# Fitting antibody side chains to the charged loops of a cupin domain

The target, an (S)-ureidoglycine aminohydrolase cupin domain-containing protein from Pseudomonadota, offers a site made largely of loops, where acidic and basic side chains lie among small nonpolar patches. A binder has to cover the nonpolar surface while giving partners to any polar groups it shields from water.

Target sequence: MKTVIAFANSTAEPSTYRPAPERILAGDPVQTATLHFTSADGRFSAGTWAAERGTWRVVFTESEFCHLLEGVIVVTDEAGTRTTFRAGDAFVSPAGFTGTWEIVEPARKLFAFYEVPSAPDHP

Starting antibody Fv: VH: EVQLVQSGAEVKKPGSSVKVSCKASGYTLGDYFLSWVRQAPGQGLEWMGVIIAKHLYPNYAQKFQGRVTITADESTSTAYMELSSLRSEDTAVYYCARGRGFKRYYLAYWGQGTLVTVSS VL: NFMLTQPHSVSESPGKTVTISCTRSSGTGFLHLVQWYQQRPGSAPTTVIYENDKRPSGVPDRFSGSIDSSSNSASLTISGLKTEDEADYYCQSDDRITQTLVFGGGTKLTVL

The predicted pose of the binder on its target:
Amino acid sequence: MKTVIAFANSTAEPSTYRPAPERILAGDPVQTATLHFTSADGRFSAGTWAAERGTWRVVFTESEFCHLLEGVIVVTDEAGTRTTFRAGDAFVSPAGFTGTWEIVEPARKLFAFYEVPSAPDHP
Amino acid sequence: EVQLVQSGAEVKKPGSSVKVSCKASGYTLGDYFLSWVRQAPGQGLEWMGVIIAKHLYPNYAQKFQGRVTITADESTSTAYMELSSLRSEDTAVYYCARGRGFKRYYLAYWGQGTLVTVSS
Amino acid sequence: NFMLTQPHSVSESPGKTVTISCTRSSGTGFLHLVQWYQQRPGSAPTTVIYENDKRPSGVPDRFSGSIDSSSNSASLTISGLKTEDEADYYCQSDDRITQTLVFGGGTKLTVL
Repeated sequence: MKTVIAFANSTAEPSTYRPAPERILAGDPVQTATLHFTSADGRFSAGTWAAERGTWRVVFTESEFCHLLEGVIVVTDEAGTRTTFRAGDAFVSPAGFTGTWEIVEPARKLFAFYEVPSAPDHP
Repeated sequence: EVQLVQSGAEVKKPGSSVKVSCKASGYTLGDYFLSWVRQAPGQGLEWMGVIIAKHLYPNYAQKFQGRVTITADESTSTAYMELSSLRSEDTAVYYCARGRGFKRYYLAYWGQGTLVTVSS
Repeated sequence: NFMLTQPHSVSESPGKTVTISCTRSSGTGFLHLVQWYQQRPGSAPTTVIYENDKRPSGVPDRFSGSIDSSSNSASLTISGLKTEDEADYYCQSDDRITQTLVFGGGTKLTVL
């Protein structure tokens, strides 16, 4: 029988981590993430995330929905276009996004990941 | 046809470094994740790290952080893995392996392997 | 990070079915997409299952993969065993947070 998962009642353990040192451009962007739910096939996950000030290069292979609860994040794409997100903002980082994330003010967000299936016989 | 062709076997002394090459053909090296995986004699597969050549910034397994350097040269379609401060337990076959599509989690194409022997 | 535990060896007769398990260590989060690789002596690994249950072109349909989310495990099932299936089998998954890959310890399949 399936039921809802309240994040407040979740017993999932948080993970604390940093981007690979070679990808860090500024600061010490320590991150904490908790995955509160993962679908049976592993393709969909949802959770909470927080980060300290810093800037690092990102490469996303999954689509990610983000709802920023606290802080200020600047996302820069490969063309150099900067987009600033603040508490209350929502955005999607589509699969394949490459660029940088800057945490201007320590941030906290809700997120969900979706891993698109591989196409058959794709090289 | 995607192919990954690695450099030949090497014999090294403890304390030295080894640099293994992986020549890619049938695709553009910079468009895909390329991982390095090793296998000590009689042992299992062990992931060492990955490069996304678009940005040329690797991500390494914690065990190898500080000793491994993964690079790529798009002009020659060749990736490299260098392991320093070699010890006898670094004796292994080293593989390069490419992802499928833009996916980091799946190693779809493998090189033939390069035996590195570390002995006195 | 996490570990993937496989049985060290399994054996079964030609024509029969074998199942090889792969379990992610307790308290380390949920399995993401699981791959299974076959490796014959002296050869590079080749994929028999990717993304939990998909077969690459050329892999016979007697190879199948599955996930059991309640036990945080994956299984490779090989039916209609043939002598050429004798090989080492590795499961592999990833840590979505650290963007690192993890292999299971490997299982030697003997077909007798």

Antibody residues are marked HC (heavy chain) or LC (light chain) and numbered sequentially along each chain; unmarked residues belong to the target. Every structure here is a model, and every binding outcome is predicted from it rather than measured. Each candidate is compared with the parent sequence, the best design up to that point.

## Candidate 1: LC F30->G

LC F30->G, in CDR-L1, improves predicted binding. The phenylalanine rests against T38, whereas the glycine hydrogen-bonds to that threonine through its backbone. LC Q99 also gains a hydrogen bond to the V59 backbone. Removing the ring may give the loop the room and flexibility to bring its main chain closer. This becomes the parent sequence.

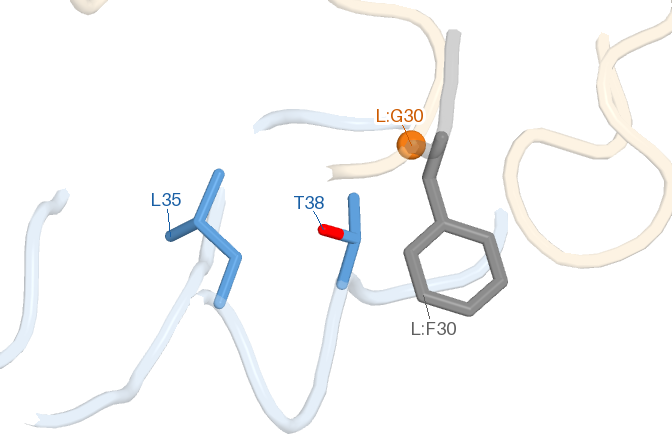
LC F30->G near L35 and T38, with the old side chain in gray, the new residue in orange and target residues in blue. In every panel, a dashed line is a polar contact in that particular model; the discussion ignores those that don't recur across predictions.

## Candidate 2: HC R100->L

With HC R100->L in CDR-H3, predicted binding is essentially unchanged. Arginine hydrogen-bonds to the backbone of A119, P120 and H122, while leucine only grazes S118 and D121. These residues lie at the end of the target chain, where mobility and competing water may make hydrogen bonds worth little. The parent sequence keeps arginine.

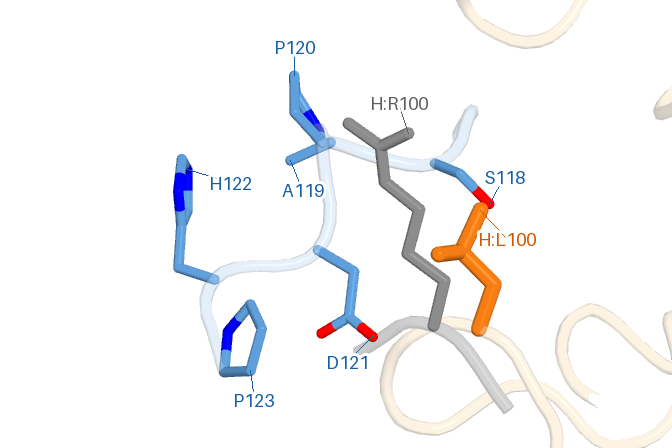
HC R100->L beside target residues S118 through P123.

## Candidate 3: LC H32->A

The calculation favors LC H32->A, in CDR-L1. In the parent sequence the histidine lies against E115; alanine just brushes G42. Contacts also shift across the interface: HC I52 meets R23, HC Y57 meets E22 and HC Y60 meets A20, while HC F33 leaves V59. The benefit may come from letting the antibody settle differently, since alanine itself touches so little. The mutation is carried forward.

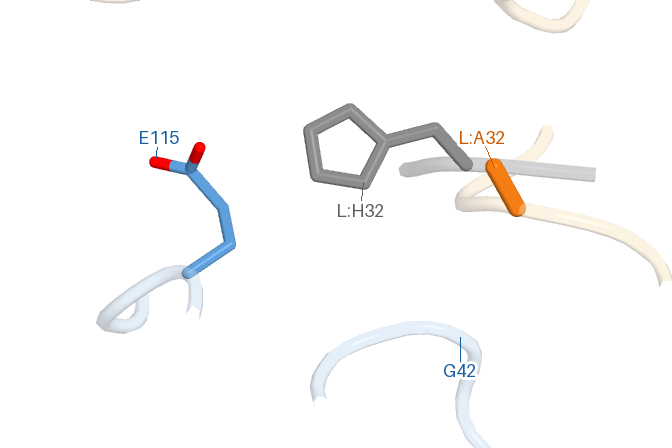
LC H32->A with target residues G42 and E115.

## Candidate 4: HC R104->P

HC R104->P, in CDR-H3, is predicted to be damaging. The arginine's salt bridge to E62 gives way to a proline contact with T61. Losing the charge pair is a plausible cause, though proline also restricts the backbone and could reshape the loop. Arginine stays.

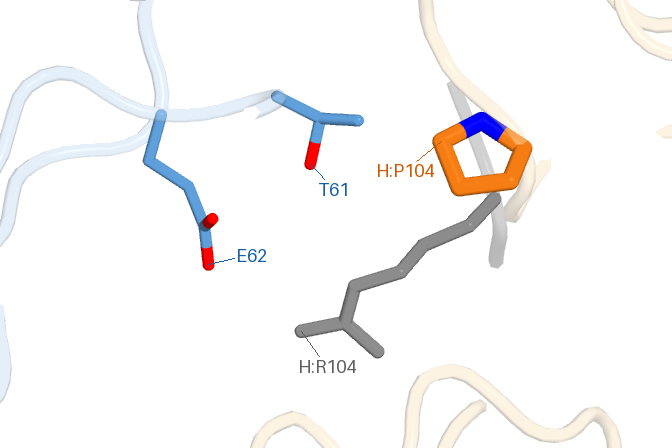
HC R104->P next to target residues T61 and E62.

## Candidate 5: HC I52->L and HC Y57->W

Predicted affinity is higher when CDR-H2 carries both HC I52->L and HC Y57->W. The leucine keeps isoleucine's contact with V59 but loses R23. The tryptophan gives up tyrosine's contact with E22 and its hydrogen bond to target R57, yet still lies against R23 and R57 and extends to V58 and V59. Nearby, HC L56 reaches R57, HC H55 hydrogen-bonds to E78 and HC F33 returns to V59.

A broad indole ring suits both valines and the flat faces of arginine side chains, which may explain the gain. Neither mutation is tested alone, however, so the credit belongs to the pair. Both enter the parent sequence.

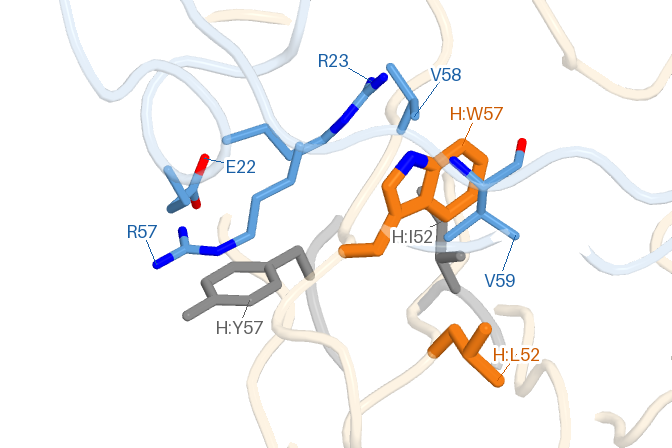
HC I52->L and HC Y57->W among target residues E22, R23, R57, V58 and V59.

## Candidate 6: HC H55->N

HC H55->N, in CDR-H2, is predicted to be tolerated, with no clear gain. Histidine hydrogen-bonds to E78 and touches T98; asparagine hydrogen-bonds to both and also contacts V59. Either polar side chain seems able to serve the glutamate, and the added contacts bring no evident advantage. Histidine is retained.

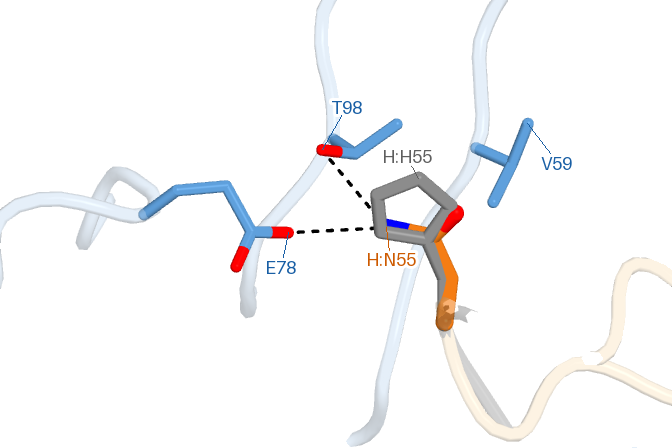
HC H55->N with target residues V59, E78 and T98.

## Candidate 7: HC L56->V

By the model, HC L56->V in CDR-H2 makes the antibody less likely to bind. Leucine leans on target R57, whereas valine makes no lasting contact. Both are hydrophobic, but valine is shorter and probably cannot reach the arginine. The mutation is dropped.

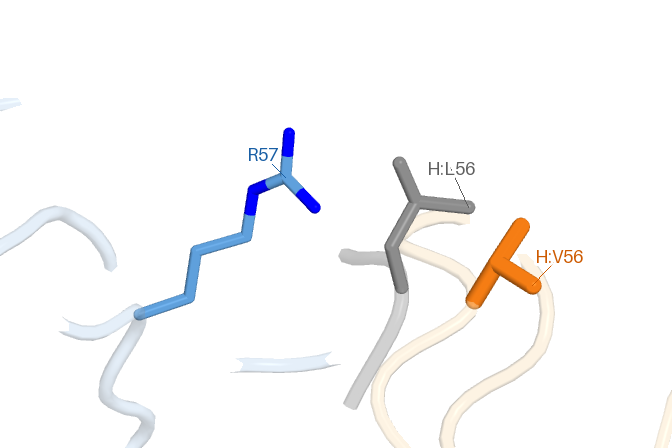
HC L56->V beside target R57.

## Candidate 8: LC G29->I

LC G29->I, in CDR-L1, reduces predicted binding. The glycine backbone hydrogen-bonds to T38, and isoleucine loses that bond without finding a stable contact of its own. A bulky, branched residue may prevent the loop conformation that brings the main chain to the threonine. Glycine remains.

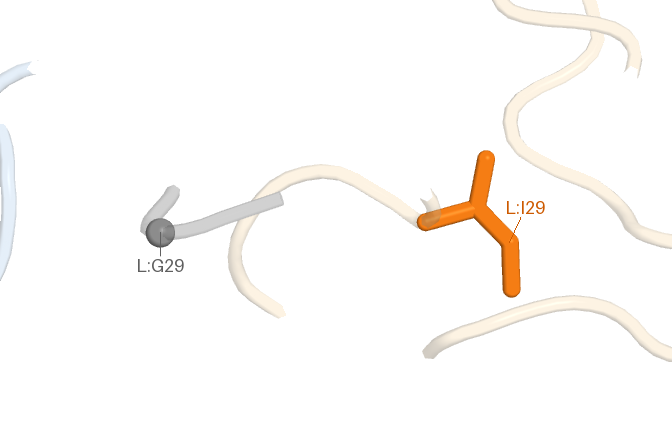
LC G29->I, with the parent antibody superimposed on the new pose and no target residue near enough to draw.

## Candidate 9: HC F33->L and HC R100->N

Combining HC F33->L in CDR-H1 with HC R100->N in CDR-H3 is disfavored by the calculation. Phenylalanine covers V59 and T61, while leucine scarcely reaches T61. Asparagine replaces the arginine's contacts along A119, P120 and H122 with a hydrogen bond to D121.

Because HC R100->L is tolerated, suspicion falls on the lost aromatic ring. Asparagine may behave differently from leucine, though, so the cause stays open. Neither mutation is kept.

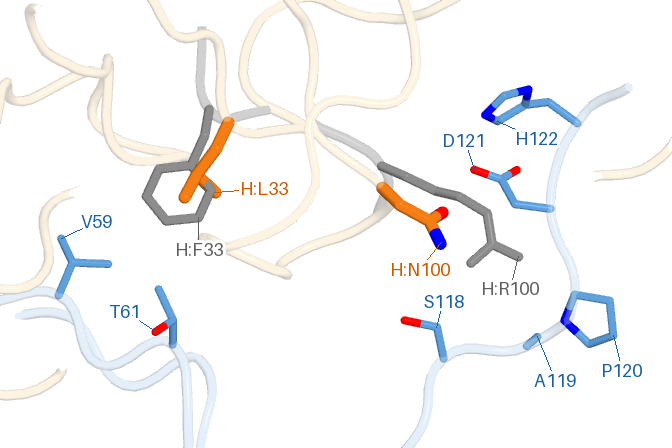
HC F33->L and HC R100->N with target residues V59, T61 and S118 through H122.

## Candidate 10: LC T28->Q

LC T28->Q, in CDR-L1, leaves predicted affinity about the same. Threonine touches A12 and hydrogen-bonds to its backbone, while glutamine has no consistent partner. That contact apparently contributes little, or its loss is offset by a new hydrogen bond from HC H55 to T98. The parent sequence stands.

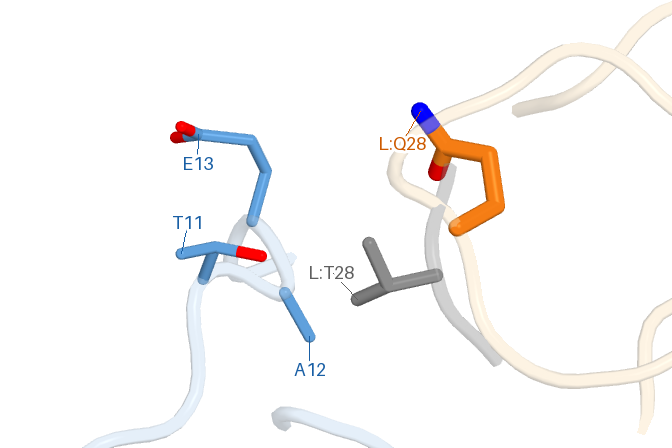
LC T28->Q near target residues T11, A12 and E13.

## Candidate 11: HC W57->Y and LC I97->L

Predicted affinity is lower with HC W57->Y in CDR-H2 and LC I97->L in CDR-L3. Tyrosine forms hydrogen bonds with target R23 and R57 but leaves V58 and V59, and the neighboring HC L56 loses R57. The new leucine keeps isoleucine's contacts with Y17 and A33 but misses L35. Lost nonpolar contact at either site could account for the result. Both mutations are set aside.

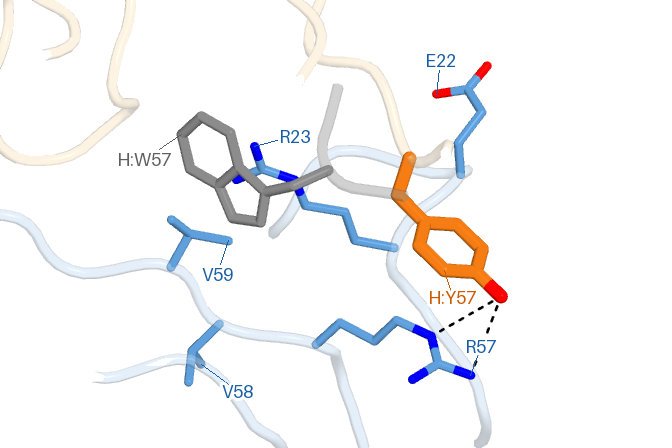
HC W57->Y among target residues E22, R23, R57, V58 and V59.

## Candidate 12: LC I97->R

LC I97->R is predicted to be roughly neutral. Isoleucine sits against Y17, A33 and L35 on the target's strands. Arginine preserves the A33 and L35 contacts, reaches S15 and hydrogen-bonds to the E13 backbone, while its own backbone bonds to Y17. Its long hydrocarbon stem probably stands in for isoleucine as its charged tip finds a polar partner. The parent sequence keeps isoleucine.

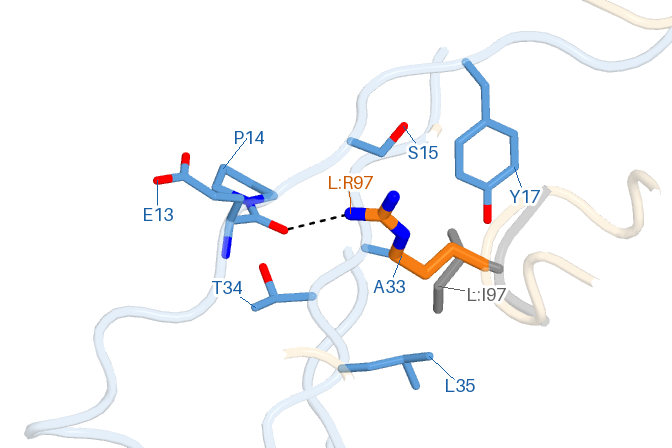
LC I97->R with target residues including E13, S15, Y17, A33 and L35.

## Candidate 13: HC W57->Y and LC L33->P

The pair HC W57->Y and LC L33->P is predicted to be damaging. This time tyrosine holds V58 and V59 and hydrogen-bonds to R23, but loses target R57. In CDR-L1, leucine's contacts with R43 and E115 are exchanged for a proline contact with G42. HC K103 also comes close to R43, a like charge. The smaller ring, the constrained loop or that repulsion could each contribute. Neither mutation is adopted.

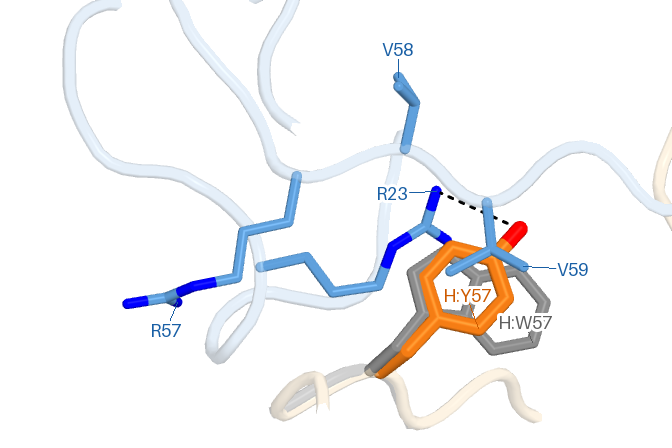
HC W57->Y with target residues R23, R57, V58 and V59.

## Candidate 14: LC E51->T and LC N52->V

Together, LC E51->T and LC N52->V in CDR-L2 sharply reduce predicted binding. Glutamate forms a salt bridge with R43 and hydrogen-bonds to the side chain and backbone of S118, while asparagine bonds to the D41 backbone. Threonine only skims R43, and valine hardly meets D41.

Threonine lacks glutamate's charge and reach, and valine's side chain cannot hydrogen-bond. The large loss probably reflects the collapse of this polar network, although each mutation's share is unknown. The original residues stay.

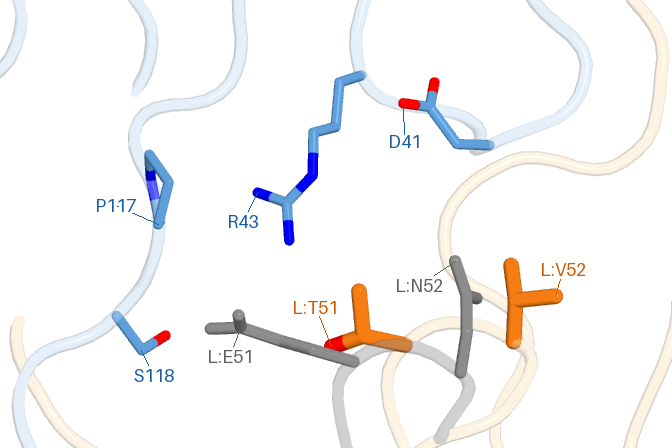
LC E51->T and LC N52->V near target residues D41, R43, P117 and S118.

## Candidate 15: HC R104->Q and HC Y105->K

With HC R104->Q and HC Y105->K in CDR-H3, the model finds the antibody less likely to bind. Glutamine loses the salt bridge to E62 and makes only a glancing contact with T61. Lysine keeps tyrosine's contact with E115 and forms salt bridges to both E62 and E115.

The new charge pairs may not repay the cost of removing water from lysine. CDR-H2 also loses contacts with target R23 and R57, so the cause need not be local. The parent sequence is retained.

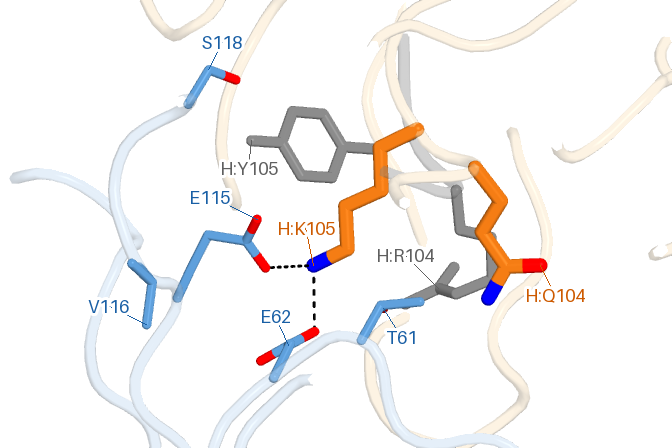
HC R104->Q and HC Y105->K with target residues T61, E62, E115, V116 and S118.

## The resulting design

Candidate 5 is the best of the series. It carries LC F30->G, LC H32->A, HC I52->L and HC Y57->W, and its predicted binding is greatly improved over the start, with a confidently modeled interface.

Final sequence: VH: EVQLVQSGAEVKKPGSSVKVSCKASGYTLGDYFLSWVRQAPGQGLEWMGVILAKHLWPNYAQKFQGRVTITADESTSTAYMELSSLRSEDTAVYYCARGRGFKRYYLAYWGQGTLVTVSS VL: NFMLTQPHSVSESPGKTVTISCTRSSGTGGLALVQWYQQRPGSAPTTVIYENDKRPSGVPDRFSGSIDSSSNSASLTISGLKTEDEADYYCQSDDRITQTLVFGGGTKLTVL

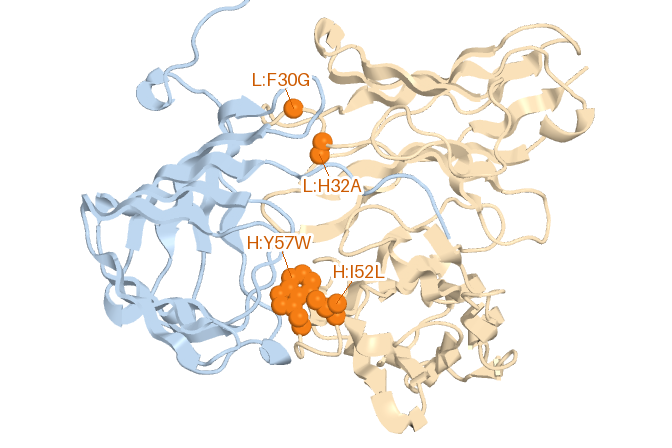
The whole final complex, with the target in pale blue, the antibody in pale orange and side chains that differ from the start as orange spheres.

## What the predictions favor against this target

Around target R23 and R57 through T61, the predictions favor broad nonpolar coverage: leucine's reach at HC L56, HC W57 together with HC L52, and probably an aromatic ring at HC F33. On the Y17, A33 and L35 patch, either LC I97 or an arginine in its place serves.

At the charged loops, they favor complementary partners: acidic LC E51 for R43 and S118, alongside the amide of LC N52 for the D41 backbone, and basic HC R104 for E62. In CDR-L1 they favor small residues at LC G29, LC G30 and LC A32, probably so that the backbone can approach the target. HC R100, HC H55 and LC T28 each tolerate the single replacement tried.

The calculation argues against adding bulk at those small CDR-L1 positions, shortening HC L56, replacing HC R104 with proline and, above all, removing the polar pair LC E51 and LC N52.